Side-Chain Recognition Between a Helical Minibinder and a ChrR-like Cupin

The target is a ChrR-like cupin domain-containing protein from Actinomycetes, and the sequence used may be one domain of it. All structures and binding effects described here are computed rather than measured, and may be mistaken.

Target sequence: MGPSAISTGRDDLGKVMVRTAADLAVEPWEDLRGIEGATHKVLWQSGATVLGLIRVEAGRSKPAHTHHGAHHHMLITRGSCVMLGQRVDEGSYVYVPPGVEHAVDDVGPDGVEFFYTYRPVEVGPAADDGQVVAHPV

Starting design: SEEEETVEIALSRLAIAFQQGRDLDSALDTFSKYPGLKRVLERALDRAEEYLYDEFEFNPEVAEEATEEVKEAIREKLEEV

The two are predicted to dock like this:
């Protein structure tokens, strides 16, 4: 394959980015398909790495699921919910390692909004011998 | 097994990309240099429906749509390898 569309996807790596609260406020929230009342914004993306915002409406939930190949870091920026059996609100940090199921439950009366990162586990060249090599957390 | 884990990683990334409305081809590009890519994609194609109906179990219309789009993206990538 000659010069292909290898870089056809969004790639923010190496680019300076500043998005103020006012800038973000005018960007539309996009639906998360399959989860009513959940929306998101992608802030930064390069390859399998995604950083963004998720918002869940009061009275809704984001069902349990597992990130098989990524670390999921979250910082609550508004409202509250229950994650991993604990109520978290503005300023709370949550880390979920790969393979651990989690959900956004019992969303508070003002909804919940959080910054998240989907940080992929590297699948490196050592995996050529039939092993998936996970890097230290 | 390591192959099974890699298949699940591929399907997970495709499912998340679908959910977020992101480009599915870009999710597969993250594996473009993986030596066993063809085999992983073949296994992912075989498992896609089961995986996505599990992932979207309370929303079967979305699961069906996700399955259709994810399988098509995998098939297109398989034509390249």
């Amino acid at each position: 394959m000659g010069p292909s569309a290898i870089s056809t996807g969004r790639d923010d790596l190496g680019k300076v980015m500043v998005r103020t609260a006012a800038d973000l406020a005018v960007e539309p929230w996009e639906d998360l398909r399959g989860i009513e009342g959940a929306t998101h914004k992608v802030l930064w993306q390069s390859g399998a790495t995604v950083l963004g915002l998720i918002r869940v409406e009061a009275g809704r939930s984001k069902p349990a699921h597992t990130h098989h190949g990524a670390h999921h870091h979250m910082l609550i920026t508004r409202g509250s919910c229950v994650m991993l059996g604990q109520r978290v609100d503005e300023g709370s940090y949550v880390y979920v390692p790969p393979g651990v199921e989690h959900a956004v439950d019992d969303v508070g009366p003002d909804g919940v909004e959080f910054f998240y990162t989907y940080r992929p586990v590297e699948v490196g060249p050592a995996a050529d011998d039939g092993q998936v090599v996970a890097h230290p957390v | 097994s390591e192959e099974e884990e890699t298949v699940e990683i591929a399907l997970s990334r495709l499912a998340i990309a679908f959910q977020q409305g992101r480009d599915l081809d870009s999710a597969l590009d993250t594996f473009s240099k993986y030596p066993g890519l063809k085999r992983v994609l073949e296994r992912a194609l075989d498992r896609a429906e089961e995986y996505l109906y599990d992932e979207f179990e309370f929303n079967p219309e979305v699961a069906e749509e996700a399955t259709e789009e994810v399988k098509e993206a995998i098939r297109e990538k398989l034509e390249e390898v």

The binder has 81 residues and four helices, and meets the target chiefly through helix 1. Along that helix, Glu8 and Ser12 lie against the target's His68, Ile9 against Gly69, and Ile16 against His67 and Tyr118. The binder's Arg13 hydrogen-bonds to the backbone of target Gly69 and Val121. At the end of the helix, Phe18 and Gln19 engage the target loop bearing Arg33, while Gln20 hydrogen-bonds to target His40 and Tyr116. From helix 2, Thr30 rests on the target's Gly47 and Ala48, and from helix 4, Glu69 forms a salt bridge with its Arg33.

Each mutant is made from, and compared with, the working design, meaning the best obtained up to that point.

1. Under Y51R and E65D, predicted binding to the target is essentially unaffected. Tyr51, in helix 3, leans on the target's His68, whereas arginine finds no lasting partner. Shortening Glu65 in helix 4 removes only a glancing contact with target Arg33. The binder shifts and its Thr30 leaves target Gly47 and Ala48, so these contacts appear dispensable here. Neither substitution is kept.

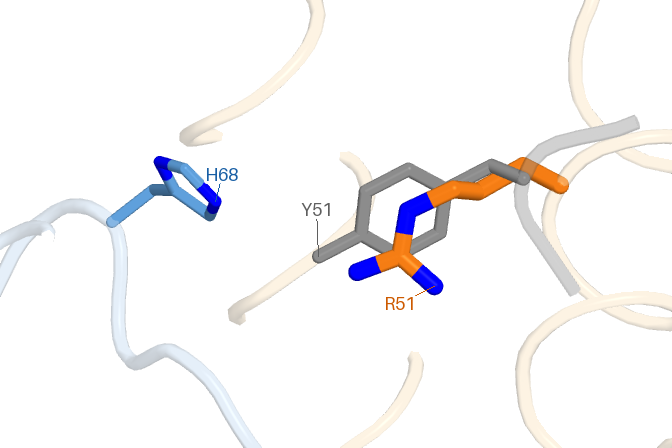
Y51R beside target His68, with the old side chain in gray, the new one in orange and target residues in blue. In every panel, a dashed line is a polar contact in that particular model; only those that persist from model to model count as bonds in the text.

2. Following S26N and E65L, the modelled complex is about equally stable. Ser26 in helix 2 hydrogen-bonds to the backbone of target Gly9, a bond the longer asparagine does not reproduce. Leu65 grazes target Ile6, Ser7 and Thr8 instead of Arg33. The binder adopts a different pose, so the tie says little about either site, and the working design stands.

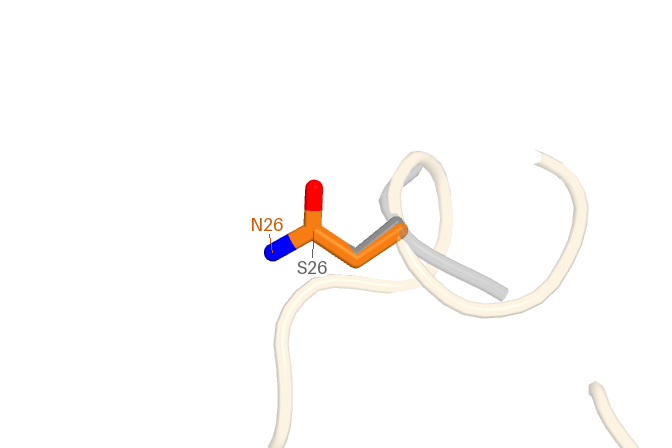
S26N, with the old binder overlaid on the new pose and no target residue near enough to draw.

3. E55Q with N59H likely makes the binder neither tighter nor looser. Position 55 in helix 3 gives up a faint contact with target His65, while the histidine ring at loop position 59 settles against target Gly34 and Glu36. The binder's Gln19 gains a hydrogen bond to the backbone of target Arg33, but Thr30 and Tyr51 lose their contacts. Gains and losses may cancel, and the pair is not retained.

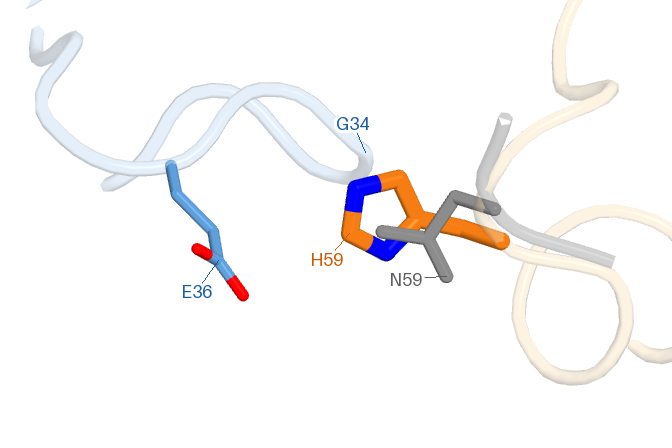
N59H with target Gly34 and Glu36.

4. What E2R, E8M, D23S and E69F produce is essentially unaltered predicted binding. Binder Glu8 had lain against target His68 and Glu69 had paired with Arg33, while Glu2 and Asp23 were marginal. None of the replacements holds a steady contact. The binder docks differently, which may mask the cost of losing the salt bridge. The working design is unchanged.

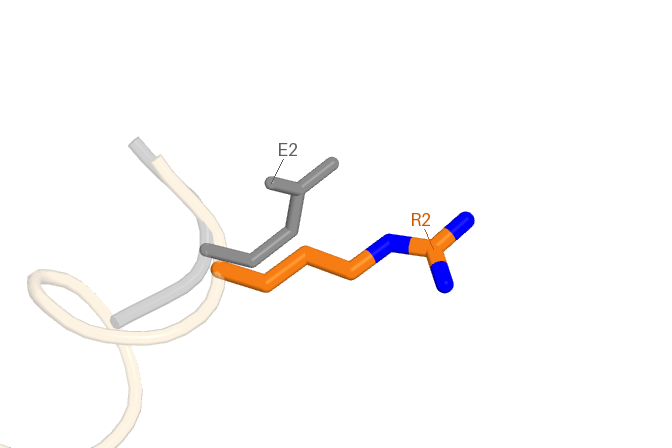
E2R, with the old binder overlaid on the new pose and no target residue within drawing range.

5. The Q20E, R22F, V62E and E69H mutations compromise predicted affinity. Binder Glu20 still hydrogen-bonds to target His40 and Tyr116, and Phe22, in the loop after helix 1, covers target Val42, Gln45 and Val50, which arginine only skimmed. Glu62 stays on target Gly34. However, His69 forms no salt bridge, and in the shifted pose the binder's Arg13 loses its bond to target Gly69. These polar losses may outweigh the added nonpolar contact.

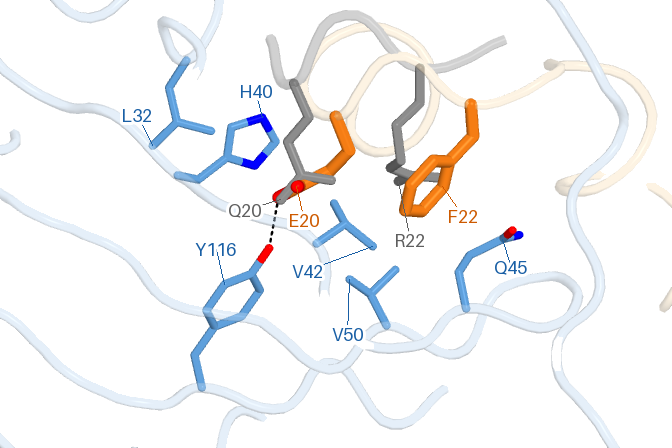
Q20E and R22F among target Leu32, His40, Val42, Gln45, Val50 and Tyr116.

6. Under F18L and N59S, binding is predicted to be worse. Phe18 lies against target Arg33 and hydrogen-bonds to it through its own backbone, whereas leucine hardly reaches it. Binder Ser59 loses a slight contact with target Gly34, and the shifted pose sheds contacts at Ser12, Gln19 and Thr30. An aromatic face suits an arginine partner, which may explain part of the loss.

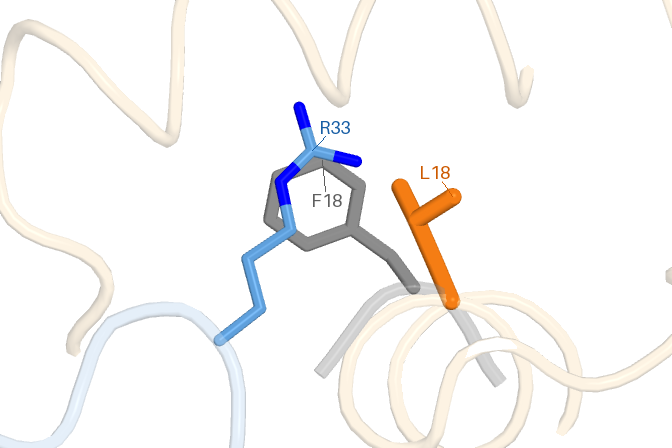
F18L next to target Arg33.

7. Following I9T and E55H, the modelled complex is less stable. Ile9 covers target Gly69, where the absence of a side chain lets a nonpolar group approach the backbone. The smaller, more polar threonine makes no steady contact. The binder moves to another pose, in which the backbone of its His55 bonds to target Tyr118, apparently an inadequate exchange.

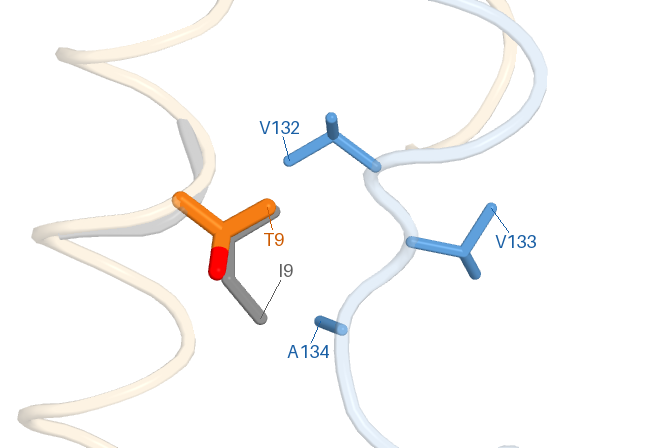
I9T near target Val132, Val133 and Ala134, with the old binder overlaid on the new pose.

8. E5Y, E8D, R22K and Y34V together likely make a looser binder. In a shifted pose, binder Tyr5 gains a contact with target Ala134, Asp8 stays on His68, and Lys22 remains peripheral, as arginine was. At loop position 34, valine meets target Val132, whereas tyrosine lay on Val123. The contacts do not clearly account for the decline.

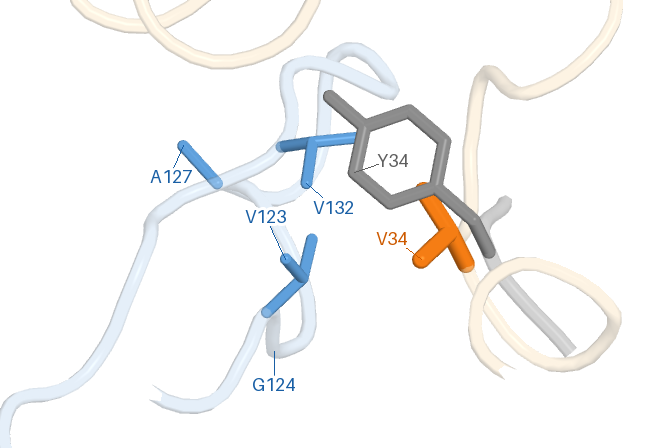
Y34V with target Val123, Gly124, Ala127 and Val132.

9. What E2I, F18L, Q20N and N59D produce is far weaker predicted binding. Binder Ile2 is marginal, Leu18 touches target Arg33 without the former backbone bond, and Asp59 gains a backbone bond to target Gly34. Asn20, one methylene shorter than glutamine, keeps the bond to target Tyr116 but loses that to His40. The pose shifts, displacing the binder's Thr30, and new bonds from Ser12 and Arg22 do not compensate. Reach at position 20 may matter.

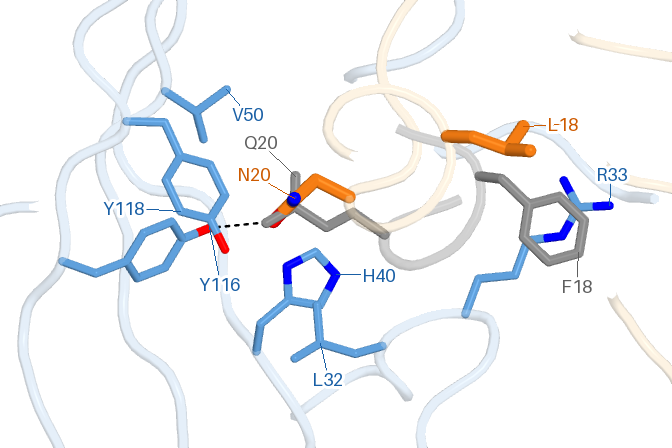
Q20N and F18L with target Leu32, Arg33, His40, Val50, Tyr116 and Tyr118.

10. The T6V and D23S mutations boost predicted affinity. Thr6, early in helix 1, has no steady partner. Valine has nearly the same shape, with a methyl in place of the hydroxyl, and nestles against target Val123 and Val132. Loop position 23 merely trades a slight contact with target Thr8 for one with Gly9. The new hydrophobic contact is the plausible cause, although it is not tested alone. Both substitutions enter the working design.

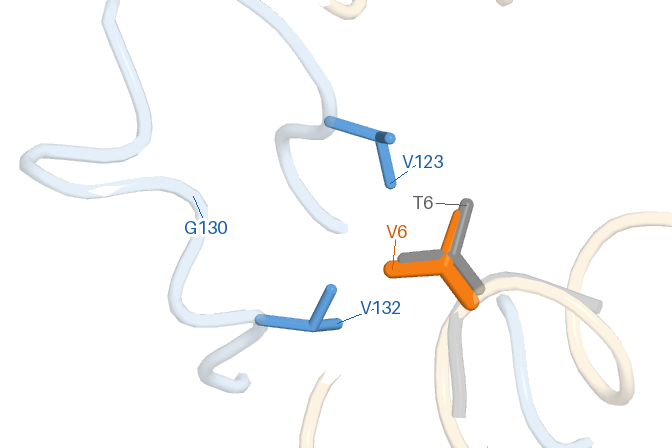
T6V with target Val123, Gly130 and Val132.

11. Under V6L, F18W, Q20Y and R22W, predicted binding is worse. Binder Leu6 retains target Val123 but not Val132, and Trp18 stays on Arg33 without the backbone bond. Tyr20 spreads over target Leu32, His40 and Ile54 but forfeits the bond to Tyr116, while Trp22 extends from target Val50 to Tyr116 and Tyr118. Contacts of the binder's Ile9, Arg13 and Gln19 are disturbed, suggesting that the added bulk comes at the expense of fit.

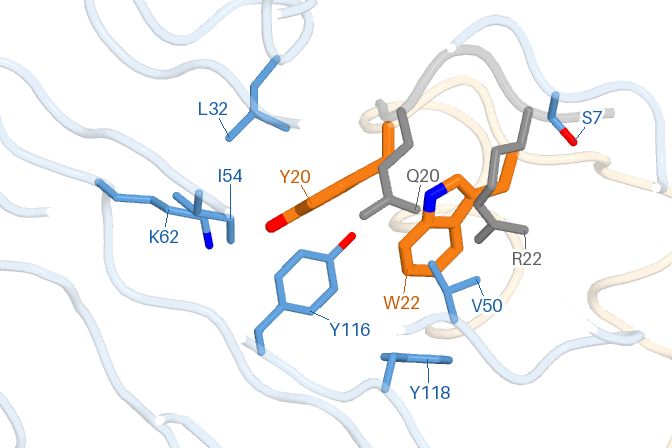
Q20Y and R22W with target residues including Leu32, Val50, Ile54, Tyr116 and Tyr118.

12. Following E5I, K33E, F56L and N59A, the modelled complex is far less stable. Binder Ile5 loses a faint contact with target Val132, and the charge reversal at loop position 33 loosens the contact with target Pro125. Phe56 and Asn59 both rested on target Gly34, which their smaller replacements do not hold. The binder's Thr30 also disengages. Several losses around the rim may add up.

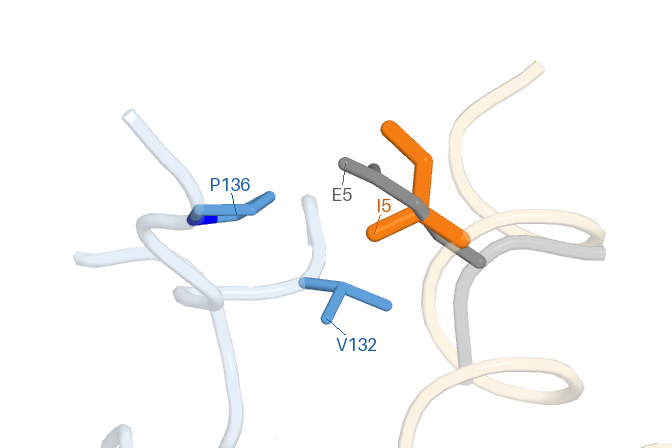
E5I near target Val132 and Pro136.

13. E8K, S12D, R13L and A27V likely make a tighter binder. Ser12 only touched target His68, but aspartate fits against His67, His68 and Gly69 and hydrogen-bonds to the backbone of the last two, as suits a carboxylate facing amide NH groups. Binder Leu13 gives up arginine's bond to target Val121 for nonpolar contact with Ala48, Gly69 and Pro120. Val27 in helix 2 newly reaches target Ala48, while Lys8 leaves His68. Elsewhere, the binder's Arg22 gains a bond to the backbone of target Gly47. The credit cannot be divided, and all four substitutions are carried forward.

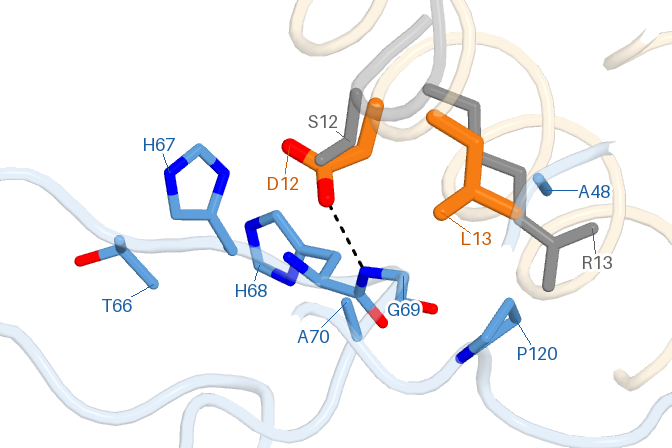
S12D and R13L with target Ala48, Pro120 and the stretch from Thr66 to Ala70.

14. What I9S, Q20M, G21L and F31W produce is far weaker predicted binding, and the mutant cannot be placed reliably. In the working design, Ile9 covers target Gly69, Val121 and Val123, Phe31 adjoins Val123, and Gln20 bonds to His40 and Tyr116. Serine offers little nonpolar surface, and the methionine side chain is a poor hydrogen-bonding partner. Enlarging the binder's Phe31 and loop residue Gly21 may add strain.

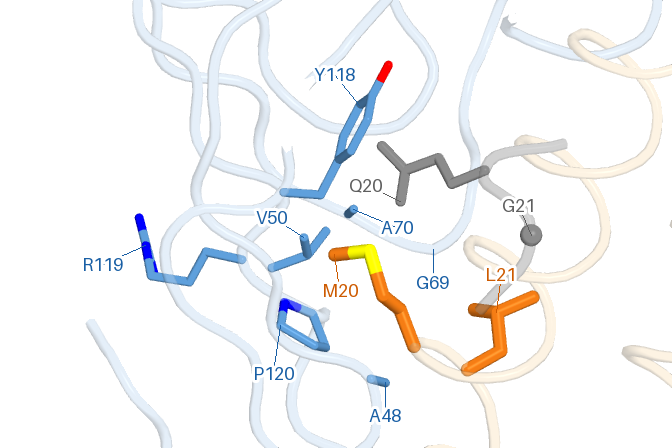
Q20M and G21L overlaid on the earlier design's pose, with target residues including Ala48, Val50, Tyr118 and Pro120.

15. The V6R, I16L, P35L and E69R mutations severely compromise predicted affinity, leaving no trustworthy pose. Arginines replace both the valine that meets target Val123 and the glutamate paired with target Arg33, putting charge by a nonpolar patch and like charges together. The binder's Ile16, against target His67 and Tyr118, changes its branching, and the loop loses the proline that meets target Pro125. Any of these could contribute.

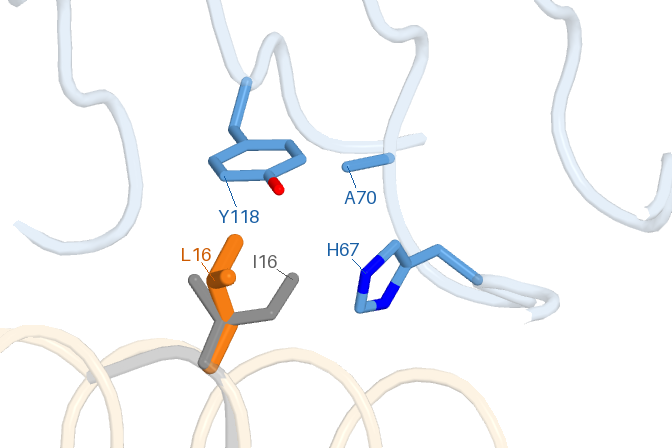
I16L overlaid on the earlier design's pose, with target His67, Ala70 and Tyr118.

16. Under I9A, I16T, Q20N and E69N, predicted binding is far worse. Both helix 1 isoleucines shrink, so that Ala9 has no steady partner and Thr16 only brushes target Gly69 and Val123. The salt bridge disappears, and in a different pose Asn20 bonds to the backbone of target Val121 and Val123, having left His40 and Tyr116. Too little seems to remain to hold the helix in place.

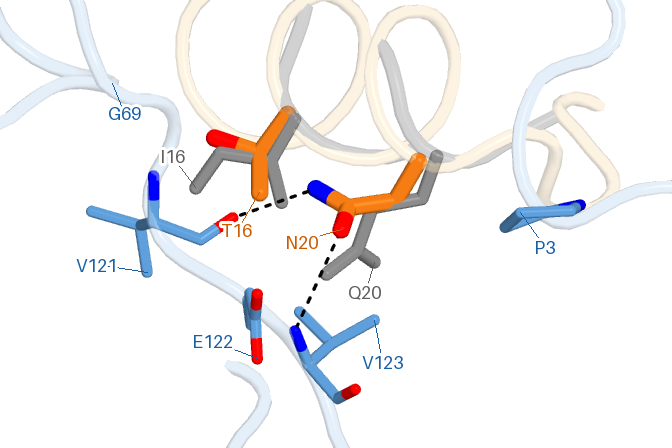
Q20N and I16T near target Gly69, Val121, Glu122 and Val123, with the old binder overlaid on the new pose.

17. Following Q20H and R22V, the modelled complex is far less stable. Gln20 had bonded to target His40 and Tyr116, and Arg22 had lain across Val42 and Val50 while bonding to Gly47. The binder relocates, with His20 at target Val121 and Val123 and Val22 at Val132. The original pair of long, flexible polar side chains may help to fix its orientation.

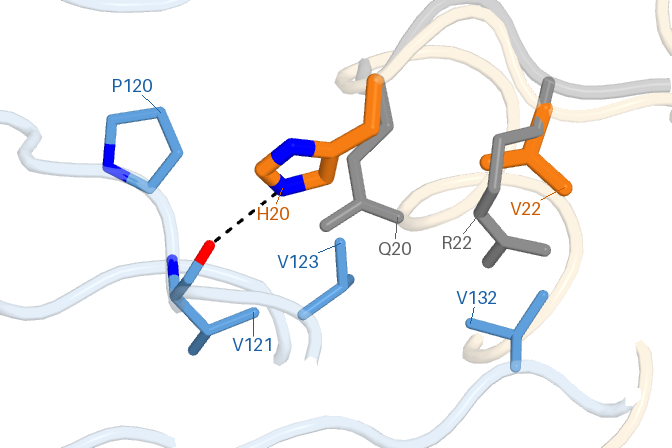
Q20H and R22V with target Pro120, Val121, Val123 and Val132, the old binder overlaid on the new pose.

18. R22A with S26A likely makes a much looser binder. Neither alanine contacts the target steadily, and the pose changes. Ser26 only skirted target Gly9, Gly47 and Ala48, whereas Arg22 supplied both an aliphatic stem for the target's valines and a hydrogen-bonding tip. The arginine is therefore the likelier loss, though it is not changed alone.

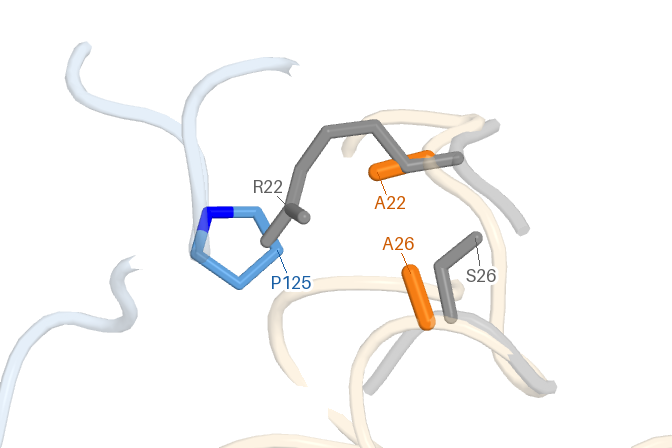
R22A and S26A with target Pro125, the old binder overlaid on the new pose.

19. What V27F and P35R produce is far weaker predicted binding. Phenylalanine, like valine, touches target Ala48, while binder position 35 moves from target Pro125 to Ala126. The binder's Val62 leaves target Arg33, but Phe18 and Arg22 gain hydrogen bonds. These modest changes do not explain so large a drop, although crowding at position 27 or a more flexible loop might.

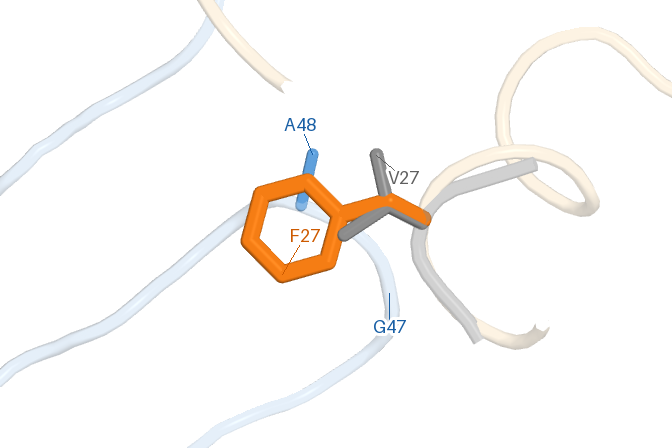
V27F beside target Gly47 and Ala48.

The best design overall is mutant 13, which combines T6V and D23S with E8K, S12D, R13L and A27V. It has a confidently modelled interface and is predicted to bind far better than the starting design.

Final design: SEEEEVVKIALDLLAIAFQQGRSLDSVLDTFSKYPGLKRVLERALDRAEEYLYDEFEFNPEVAEEATEEVKEAIREKLEEV

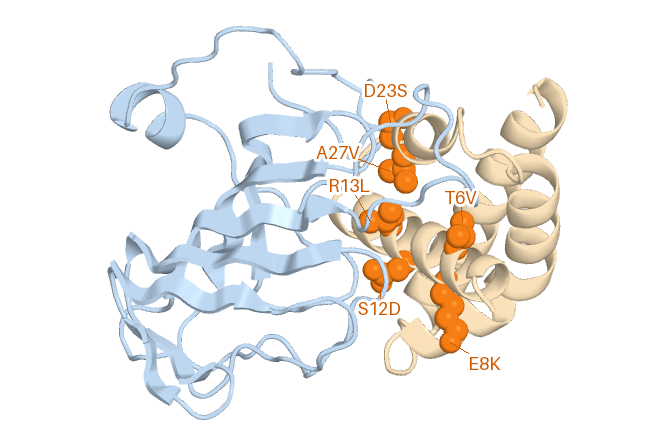
The final complex, with the target in pale blue, the binder in pale orange and side chains that differ from the start as orange spheres.

Because substitutions always come in groups, preferences at single positions are inferences. The predictions favor a hydrophobic face on helix 1, with binder Val6 and Ile9 against the target surface around Val123, Leu13 between Ala48, Gly69 and Pro120, and Ile16 against His67 and Tyr118. The binder's Val27 and Thr30 meet target Ala48, and its Phe31, Tyr34 and Pro35 line the target stretch from Val123 to Pro125.

They also favor polar groups of suitable reach, namely an aspartate at binder position 12 for the backbone of target His68 and Gly69, a glutamine at 20 for His40 and Tyr116, and an arginine at 22 for Val42, Val50 and the Gly47 backbone. Around target Arg33, the favored arrangement is an aromatic Phe18, a hydrogen-bonding Gln19 and an acidic residue at binder position 69.

The changes to avoid are smaller or more polar side chains at binder positions 9 and 16, added bulk at 6, and replacement of Phe18, Gln20, Arg22 or Pro35, all of which occur only in mutants with weaker predicted binding. A large aromatic group at 20, 22 or 27 can touch the target, but the predictions favor the better-fitting glutamine, arginine and valine.